The target is a phage tail protein from Flavobacteriales, and the sequence shown may be only one domain of it. The binder is a nanobody of 122 residues; both chains are numbered sequentially from their first residue.

Target sequence: MYKYIILIAILLLVACKSETKKDTNETVKDEITEITTNVKPKGNTTYLCKINDIDWAYTKASGILSTHAKTKKRTALITFKKKLEKGSEHLQLTYDADTFQLIAASLQLKFPKKDGSLFTCYYDLKPETRKRHPESELSGSIDLSNASSASGTAEIKNLNINYEKENLKNLENAVLTITGLKFENIGYSDTDNLFK

Starting binder sequence: QVQLVESGGGSAQPGGSLRLSCAVSGSDDSVLAAGWFRQAPGKQRELVARITDADGSTNYADSVKGRFTISRDNGWNTVYLQSNSLKPEDSAVYYCNVFIFSESKFKIVSYWGQGTQVTVSS

This is the structural model for those sequences.
């Protein structure tokens, strides 16, 4: 059903354009953009950011502040989940809890394959792999001055799909740029305090 | 529904050993940390040992260091407390406590077992 709805919308755009050579206000770009991000959430959503200029919103968010046992490095992991009719999408941000700077990002988004079925696409940028991705940038900060709620920002440029690029129906989804990401008052827990 | 069931308690002589087990069931959600608490009659419940997620870091009450060892299997299906060199003052009800990230509530939730009795006679 979802596959045929997307296909019909694309075909209708092509048919309309075959009759006339003008009217740039009704572009295939807008229909493709709507189709690629028009996965209906289950429940109320909160706007977070644009992903490749398409609005993205979440249904749930939570934060975890933790200490790495070996390195003693403290990090804040903020997870945004968009619950869908089937499955979910995730956007996850890792901040250094001492410098408050964004240091990693991970996304799981659902996009069509060439046959129109959905699959989960994974995108990661981590401190240990950033040298291999000079085209990729991330920046942003977190405010942890409140002991139980977090606010912050992020901007991520040129975040590549981890694998299965060849399965994508729309190759523009092989690379993500996340802009305007801002969150306020996300509840978080410090795992150093769980047993107190 | 998450359930914790402790087992492996019972009687021991001073210097003996007991292995306590805590079976964790009823959820596919991730266990983040676990601990063993104990409570003797007329006393407050105290943390005995704790273990945290994938790196397995542990911490112990001073009264049990070097004698007790907390561990878990790879899947967090069972949490253990190996209790060696037992003393009469180790006699208490021992409770398992786990912290799980609940996907449905999208937050960390705490669960407790019903306890298992350890009695060390002299």
């Amino acid at each position: 059903m979802y596959k045929y709805i997307i296909l019909i919308a694309i075909l209708l755009l092509v048919a309309c354009k075959s009759e006339t050579k003008k009217d740039t206000n009704e572009t295939v770009k807008d229909e493709i953009t709507e189709i690629t991000t028009n996965v209906k959430p289950k429940g109320n959503t909160t706007y977070l950011c644009k992903i490749n200029d398409i609005d993205w919103a979440y249904t749930k968010a939570s934060g975890i502040l933790s200490t790495h046992a070996k390195t003693k490095k403290r990090t804040a992991l903020i997870t945004f989940k968009k619950k869908l009719e089937k499955g979910s999408e995730h956007l996850q941000l890792t901040y250094d809890a001492d410098t408050f700077q964004l240091i990693a990002a991970s996304l799981q988004l659902k996009f069509p394959k060439k046959d129109g079925s959905l699959f989960t696409c994974y995108y990661d940028l981590k401190p240990e792999t950033r040298k291999r991705h000079p085209e990729s940038e991330l920046s942003g900060s977190i405010d942890l001055s409140n002991a139980s709620s977090a606010s912050g920002t992020a901007e991520i440029k040129n975040l590549n799909i981890n694998y299965e690029k060849e399965n994508l129906k729309n190759l523009e989804n092989a690379v993500l740029t996340i802009t305007g990401l801002k969150f306020e008052n996300i509840g978080y827990s410090d795992t150093d305090n769980l047993f107190k | 529904q998450v359930q914790l069931v402790e087992s492996g308690g019972g009687s021991a002589q001073p210097g003996g050993s007991l292995r306590l087990s805590c079976a964790v069931s009823g959820s596919d959600d991730s266990v983040l940390a676990a601990g063993w608490f104990r409570q003797a009659p007329g006393k407050q419940r105290e943390l005995v040992a704790r273990i945290t997620d994938a790196d397995g870091s542990t911490n112990y009450a001073d009264s049990v260091k070097g004698r007790f060892t907390i561990s878990r299997d790879n899947g967090w299906n069972t949490v253990y407390l190996q209790s060696n060199s037992l003393k009469p003052e180790d006699s208490a009800v021992y409770y398992c406590n786990v912290f799980i990230f609940s996907e449905s509530k999208f937050k960390i939730v705490s669960y407790w077992g019903q306890g298992t009795q350890v009695t060390v006679s002299s």

The site on the target combines three regions. The first is an N-terminal helix with K3, Y4 and L12. The second is a set of strands, including K60 to I64, S66 to H68, T79 and K81, with A69 in the loop that follows H68. The third is the C-terminal stretch from T191 to K196. It therefore offers greasy side chains (I64, L194, F195), several lysines, and exposed backbone around T67 and A69.

In the starting binder, A33, F37, L47 and R50 pack on target F195, while CDR3 supplies F99, F101, E103, F106 and I108. No binding has been measured for any design here: the structures and the outcomes are all computed predictions.

Trial 1 makes three changes: R50G in CDR2, and K105R and F106P in CDR3. R50 packs on target F195, K105 only grazes K60, and F106 covers K60, A61, S62, T79 and K81 while its backbone hydrogen-bonds to S62. The modelled interface deteriorates severely, and the template stays as it is. The model gives no reliable placement for the new residues. A likely factor is size, since glycine and proline offer far less surface than arginine and phenylalanine.

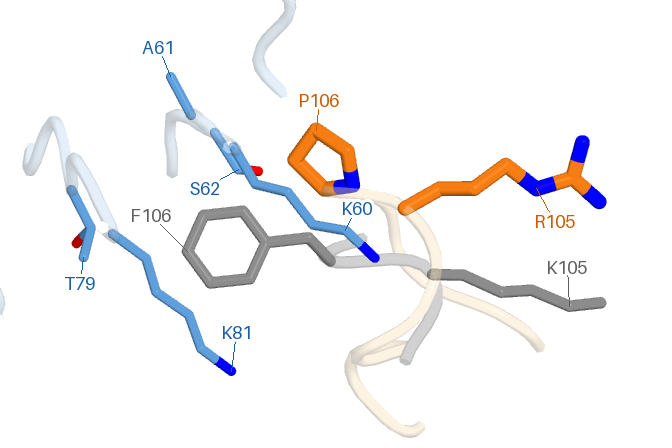
Trial 1, F106P and K105R, with the old side chains in gray, the new ones in orange and target residues K60, A61, S62, T79 and K81 in blue. In every panel, a dashed line is a polar contact in that particular model; a bond that most other predictions lack is treated as absent in the text.

Trial 2 combines G35I in CDR1 with E103Q and I108S in CDR3. G35 lies at the edge of target F195, E103 forms a salt bridge with K81, and I108 packs on I64 and L194. The variant is much less likely to bind, by the model, and is dropped. Its contacts cannot be read with confidence. Glutamine has no charge to pair with K81, which may explain part of the loss.

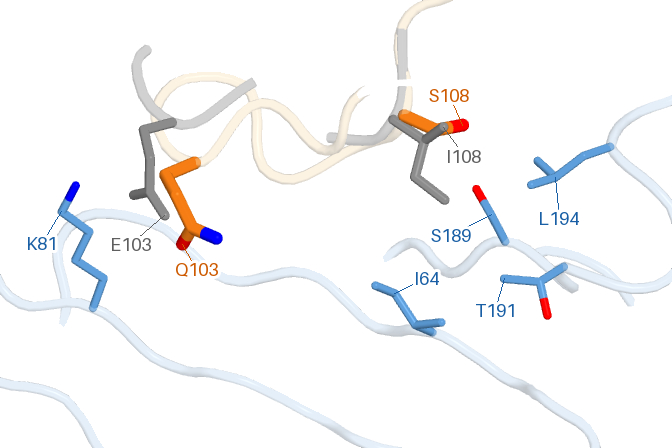
Trial 2, I108S and E103Q, with target residues I64, K81, S189, T191 and L194.

Trial 3 pairs F99A with S110Y, both in CDR3. F99 packs on target L194 and F195, whereas S110 has no steady contact with the target. Together the changes are predicted to destabilize the complex strongly, so the template is kept. No dependable contacts are modelled for A99 or Y110, and the cause stays open.

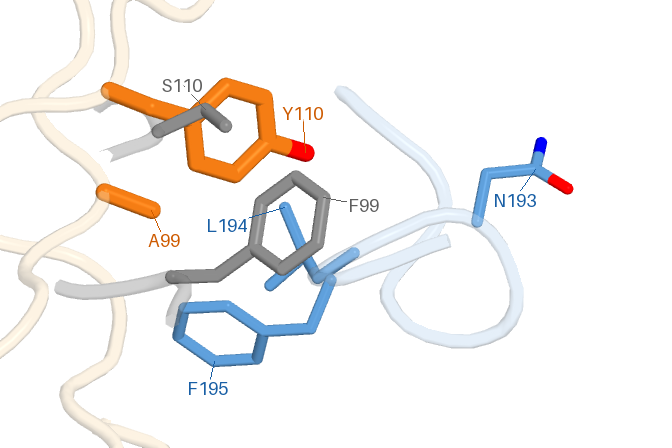
Trial 3, F99A and S110Y, with target residues N193, L194 and F195.

Trial 4 changes two neighbours in CDR3, E103L and S104E. E103 holds its salt bridge with target K81, and the backbone of S104 hydrogen-bonds to K60. The result is a large predicted loss, and neither change is carried forward. The new side chains have no trustworthy position. Leucine cannot replace the charge of E103 beside a lysine, a plausible reason for the loss.

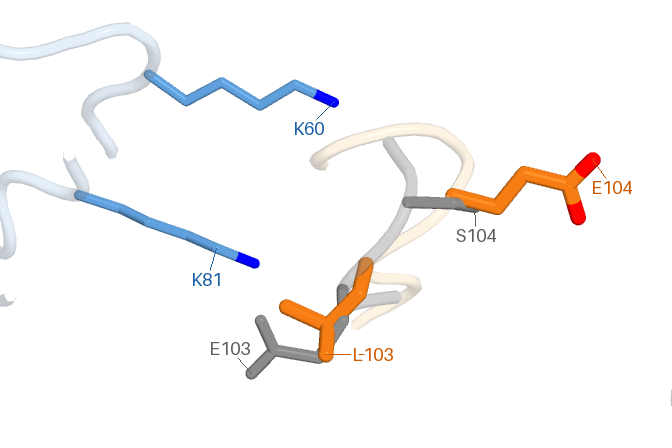
Trial 4, E103L and S104E, with target residues K60 and K81.

Trial 5 brings T52I and A54S in CDR2 together with S104E in CDR3. T52 and A54 make no steady contact with the target, and S104 again has its backbone hydrogen bond to K60. The modelled interface improves clearly, and all three changes enter the template. S54 now packs on target K3 and Y4, I52 comes just within reach of Y4, and E104 keeps the backbone bond to K60. The new S54 contacts may account for some of the gain, though the three changes are not separated.

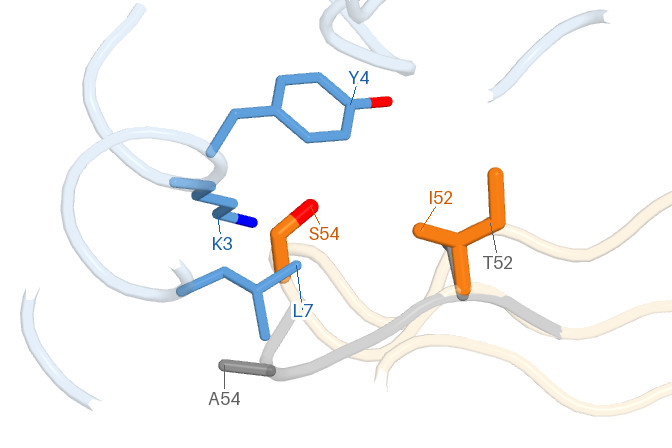
Trial 5, A54S and T52I, with target residues K3, Y4 and L7.

Trial 6 consists of D55S in CDR2 and K105E in CDR3. D55 packs on target A69 and its side chain hydrogen-bonds to that residue's backbone; K105 lies at the margin of K60. The pair is predicted to stabilize the complex, a plain gain, and becomes part of the template. The binder shifts: S55 packs on T67 and the two share a backbone-to-backbone hydrogen bond, S54 forms another with A69, and I52 packs on T191 and F195. E104 loses its bond to K60, and I108 its contact with I64. The added hydrogen bonding in CDR2 probably outweighs those losses.

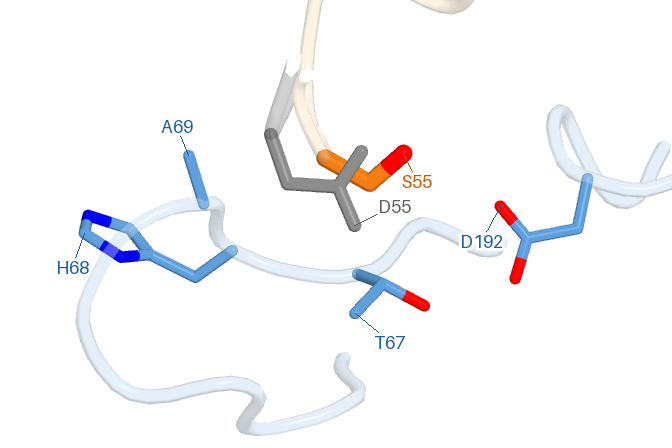
Trial 6, D55S, with target residues T67, H68, A69 and D192.

Trial 7 tests D53A in CDR2 with E103L in CDR3. D53 has no steady contact with the target, and E103, after the shift, lies only loosely against K81 and H90. The modelled interaction gets much weaker, and the template stands. A53 still contacts nothing steadily, while L103 gains a backbone hydrogen bond to K81. That bond evidently does not compensate; the missing negative charge near K81 is one possible reason.

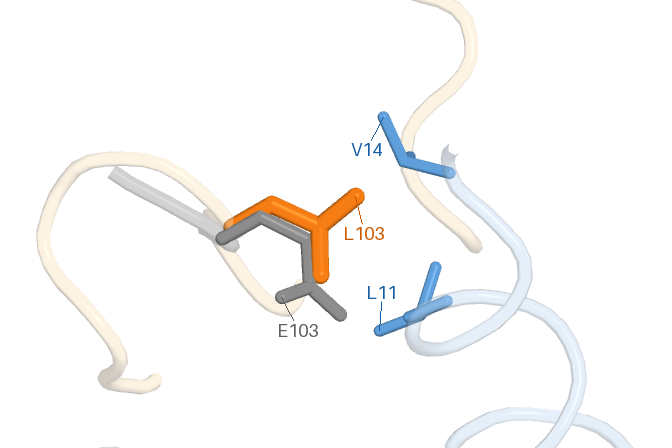
Trial 7, E103L, with target residues L11 and V14.

Trial 8 joins D29F in CDR1 to E103L in CDR3. D29 is away from any steady target contact, and E103 sits lightly near K81 and H90. By the model, this version is far less likely to bind, and it is set aside. Neither new residue is placed confidently. Since both changes swap an acid for a greasy side chain, the loss of negative charge may matter, but the contacts cannot confirm it.

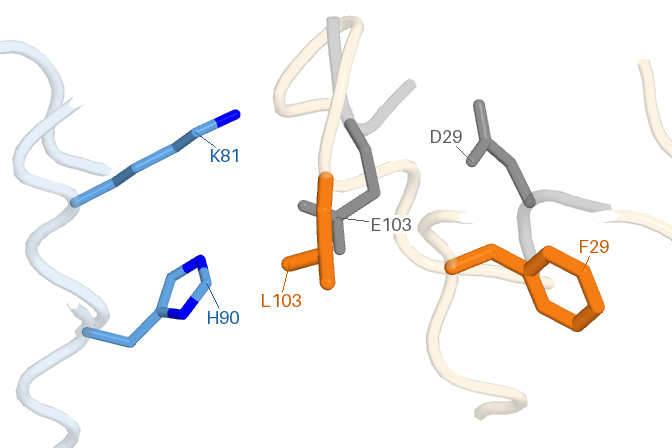
Trial 8, E103L and D29F, with target residues K81 and H90.

Trial 9 places E103L beside F106V, both in CDR3. E103 has its loose contact with target K81 and H90; F106 packs across K60, A61, S62, T79 and K81. There is a plain predicted loss, and the template is unchanged. Yet V106 touches the same five residues and adds a backbone hydrogen bond to S62, and the backbones of L103 and E104 both bond to K81. The contact list therefore does not explain the result, although loss of the E103 charge remains a candidate.

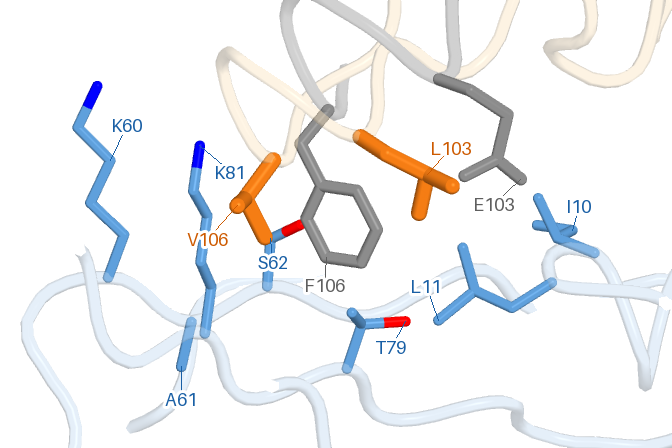
Trial 9, F106V and E103L, with target residues I10, L11, K60, A61, S62, T79 and K81.

Trial 10 carries S54H in CDR2 and E103Y in CDR3. The side chain of S54 hydrogen-bonds to the backbone of target T67, and its own backbone pairs with A69; E103 lies near K81 and H90. The modelled interface deteriorates sharply, and both changes are discarded. No firm contacts can be assigned to either new residue. Histidine is much bulkier than serine, so it may not fit the same close arrangement.

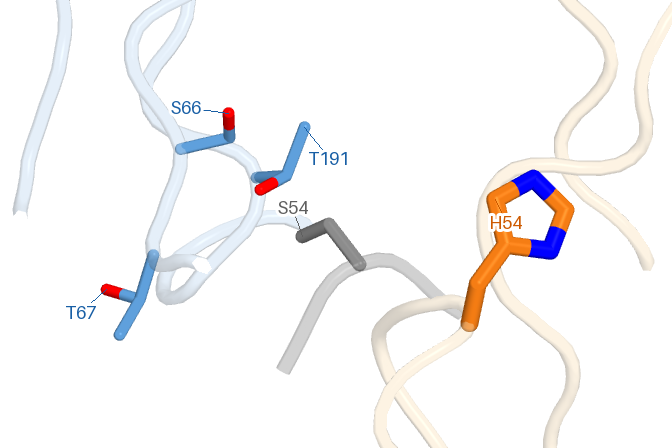
Trial 10, S54H, with target residues S66, T67 and T191.

Trial 11 makes two conservative changes, S55T in CDR2 and K107R in CDR3. S55 packs on target T67 and shares a backbone hydrogen bond with it, while K107 just reaches S62. Even so, the changes are predicted to destabilize the complex to a clear degree, and the template is retained. The binder moves: T55 packs on H68 and A69 instead, S54 loses its backbone bond with A69, and I52 loses T191 and F195. E104 regains its bond to K60 and I108 its contact with I64. Threonine's extra bulk may disfavor the earlier CDR2 placement.

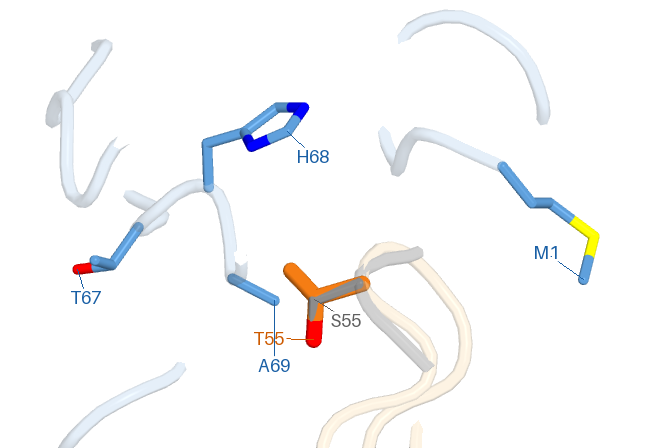
Trial 11, S55T, with target residues M1, T67, H68 and A69.

Trial 12 replaces two neighbouring acids in CDR3, through E104Y and E105Y. Both glutamates only skim target K60. The modelled interaction is essentially unchanged, and the template remains the same. Y104 and Y105 also stay at the fringe of K60, so little is gained or lost; such light contacts probably leave room for different side chains.

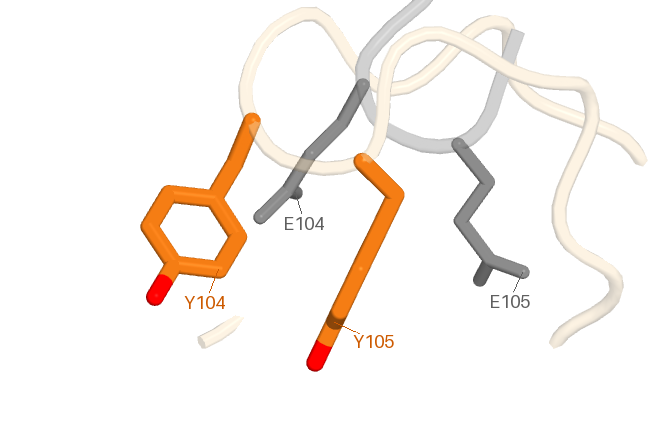
Trial 12, E104Y and E105Y, with no target residue close enough to be drawn.

Trial 13 changes adjacent CDR2 serines, S54F and S55L. S54 hydrogen-bonds to target T67 and A69, and S55 packs on T67 and bonds with it through the backbone. A clear loss is predicted, and the serines stay in the template. With the binder shifted, F54 merely brushes T191 and L55 does the same to A69. New backbone hydrogen bonds from E104 to K60 and from F106 to S62 do not make up for this. Greasy side chains cannot form serine's side-chain hydrogen bonds, a likely part of the cause.

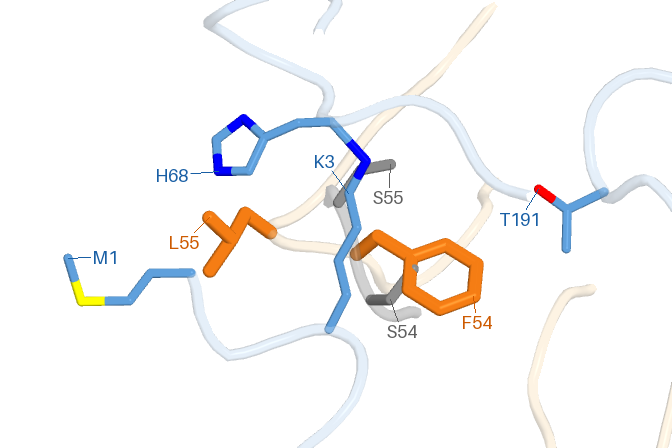
Trial 13, S54F and S55L, with target residues M1, K3, H68 and T191.

Trial 14 combines S54I and S55A in CDR2 with N97F in CDR3. The two serines make the hydrogen bonds to target T67 and A69 just described, and N97 lies close to F195. The complex becomes far less likely to form, by the model, and nothing is carried forward. F97 does pack on F195, and A55 packs on H68, but I54 only skirts S66 and F101 loses I64. As nonpolar residues, I54 and A55 cannot supply serine's polar side-chain contacts, which may outweigh the added aromatic packing.

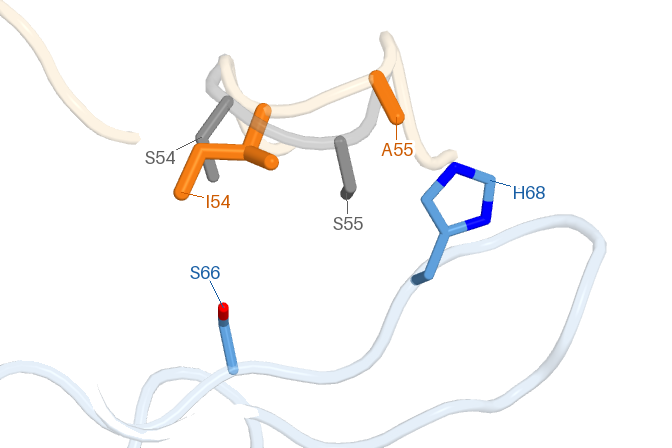
Trial 14, S55A and S54I, with target residues S66 and H68.

Trial 15 includes A33S in CDR1, S55G in CDR2 and F106L in CDR3. A33 packs on target F195, S55 engages T67, and F106 spans K60 to S62 along with T79 and K81. The predicted loss is large, and the template is left alone. The model offers no confident contacts for the replacements. All three changes touch contacting positions; the loss of F106's aromatic ring may contribute, but its share cannot be isolated.

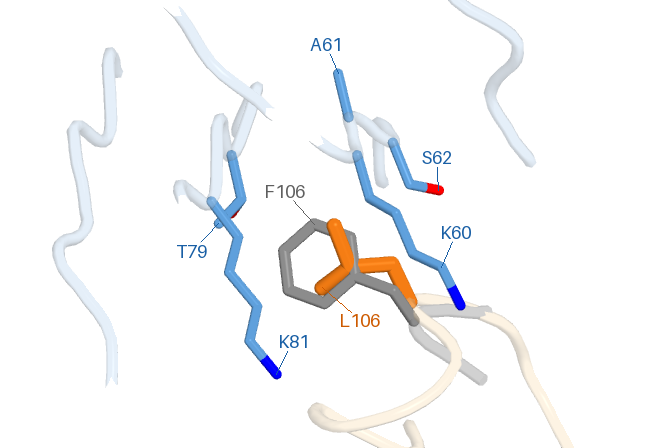
Trial 15, F106L, with target residues K60, A61, S62, T79 and K81.

Trial 16 pairs S57I in CDR2 with F99A in CDR3. S57 makes no steady contact with the target, and F99 packs on L194 and F195. The modelled interaction gets clearly stronger, and both changes join the template. I57 packs on D192, while A99 keeps F195 but gives up L194. A33 now reaches L194, and the side chain of R50 hydrogen-bonds to the backbones of D192 and L194, although I52 loses F195. The smaller alanine may make room for this rearrangement, but the pair does not show which change helps.

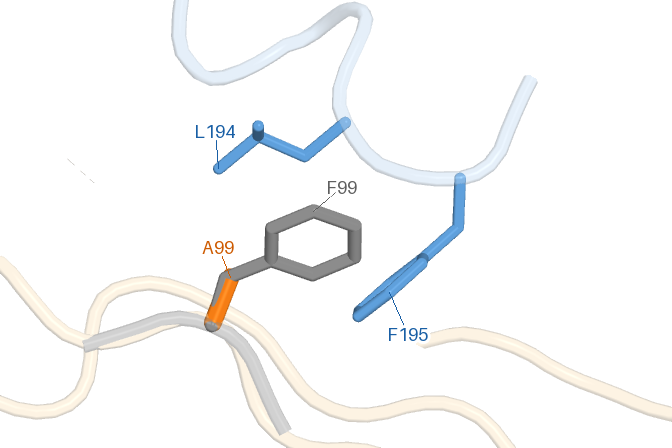
Trial 16, F99A, with target residues L194 and F195.

The template after trial 16 is the best design overall, with a large predicted gain over the starting binder. It carries T52I, A54S, D55S, S57I, F99A, S104E and K105E. In its modelled interface, E103 again forms a salt bridge with target K81, and D53 forms one with K3.

Final binder sequence: QVQLVESGGGSAQPGGSLRLSCAVSGSDDSVLAAGWFRQAPGKQRELVARIIDSSGITNYADSVKGRFTISRDNGWNTVYLQSNSLKPEDSAVYYCNVAIFSEEEFKIVSYWGQGTQVTVSS

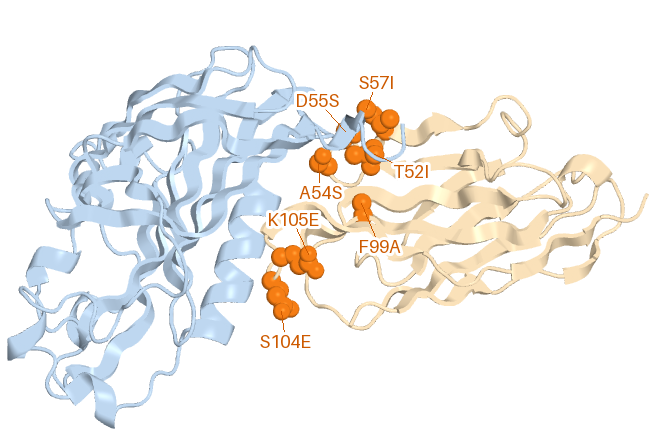
The whole final complex, with the target in pale blue, the binder in pale orange and the side chains that differ from the start as orange spheres.

For this target, the predictions favor a compact, polar CDR2 tip. Serine at 54 and 55 suits the hydrogen bonding around target T67 and A69; every replacement tried at either serine falls in a losing trial, whether bulky, greasy or merely smaller. Beside the tip, isoleucine at 52 and 57 packs near T191 and D192, though each arrived with other changes.

In CDR3, the predictions favor an acid at 103, facing K81. Glutamine, leucine and tyrosine there all accompany losses, but never alone. Phenylalanine at 106 is likewise the safest choice over the K60 to K81 surface, since proline, valine and leucine all appear in losing combinations. Positions 104 and 105 are more forgiving: glutamate and tyrosine perform alike when both are exchanged.

Around L194 and F195, the favored set is a small A33, a greasy I108 and R50, whose side chain can reach the target backbone. The evidence against replacing them comes from single mixed trials. Position 99 is unsettled, because alanine appears in both a losing and a winning pair. What to avoid, above all, is trading the acid at 103 or the serines at 54 and 55 for greasy bulk.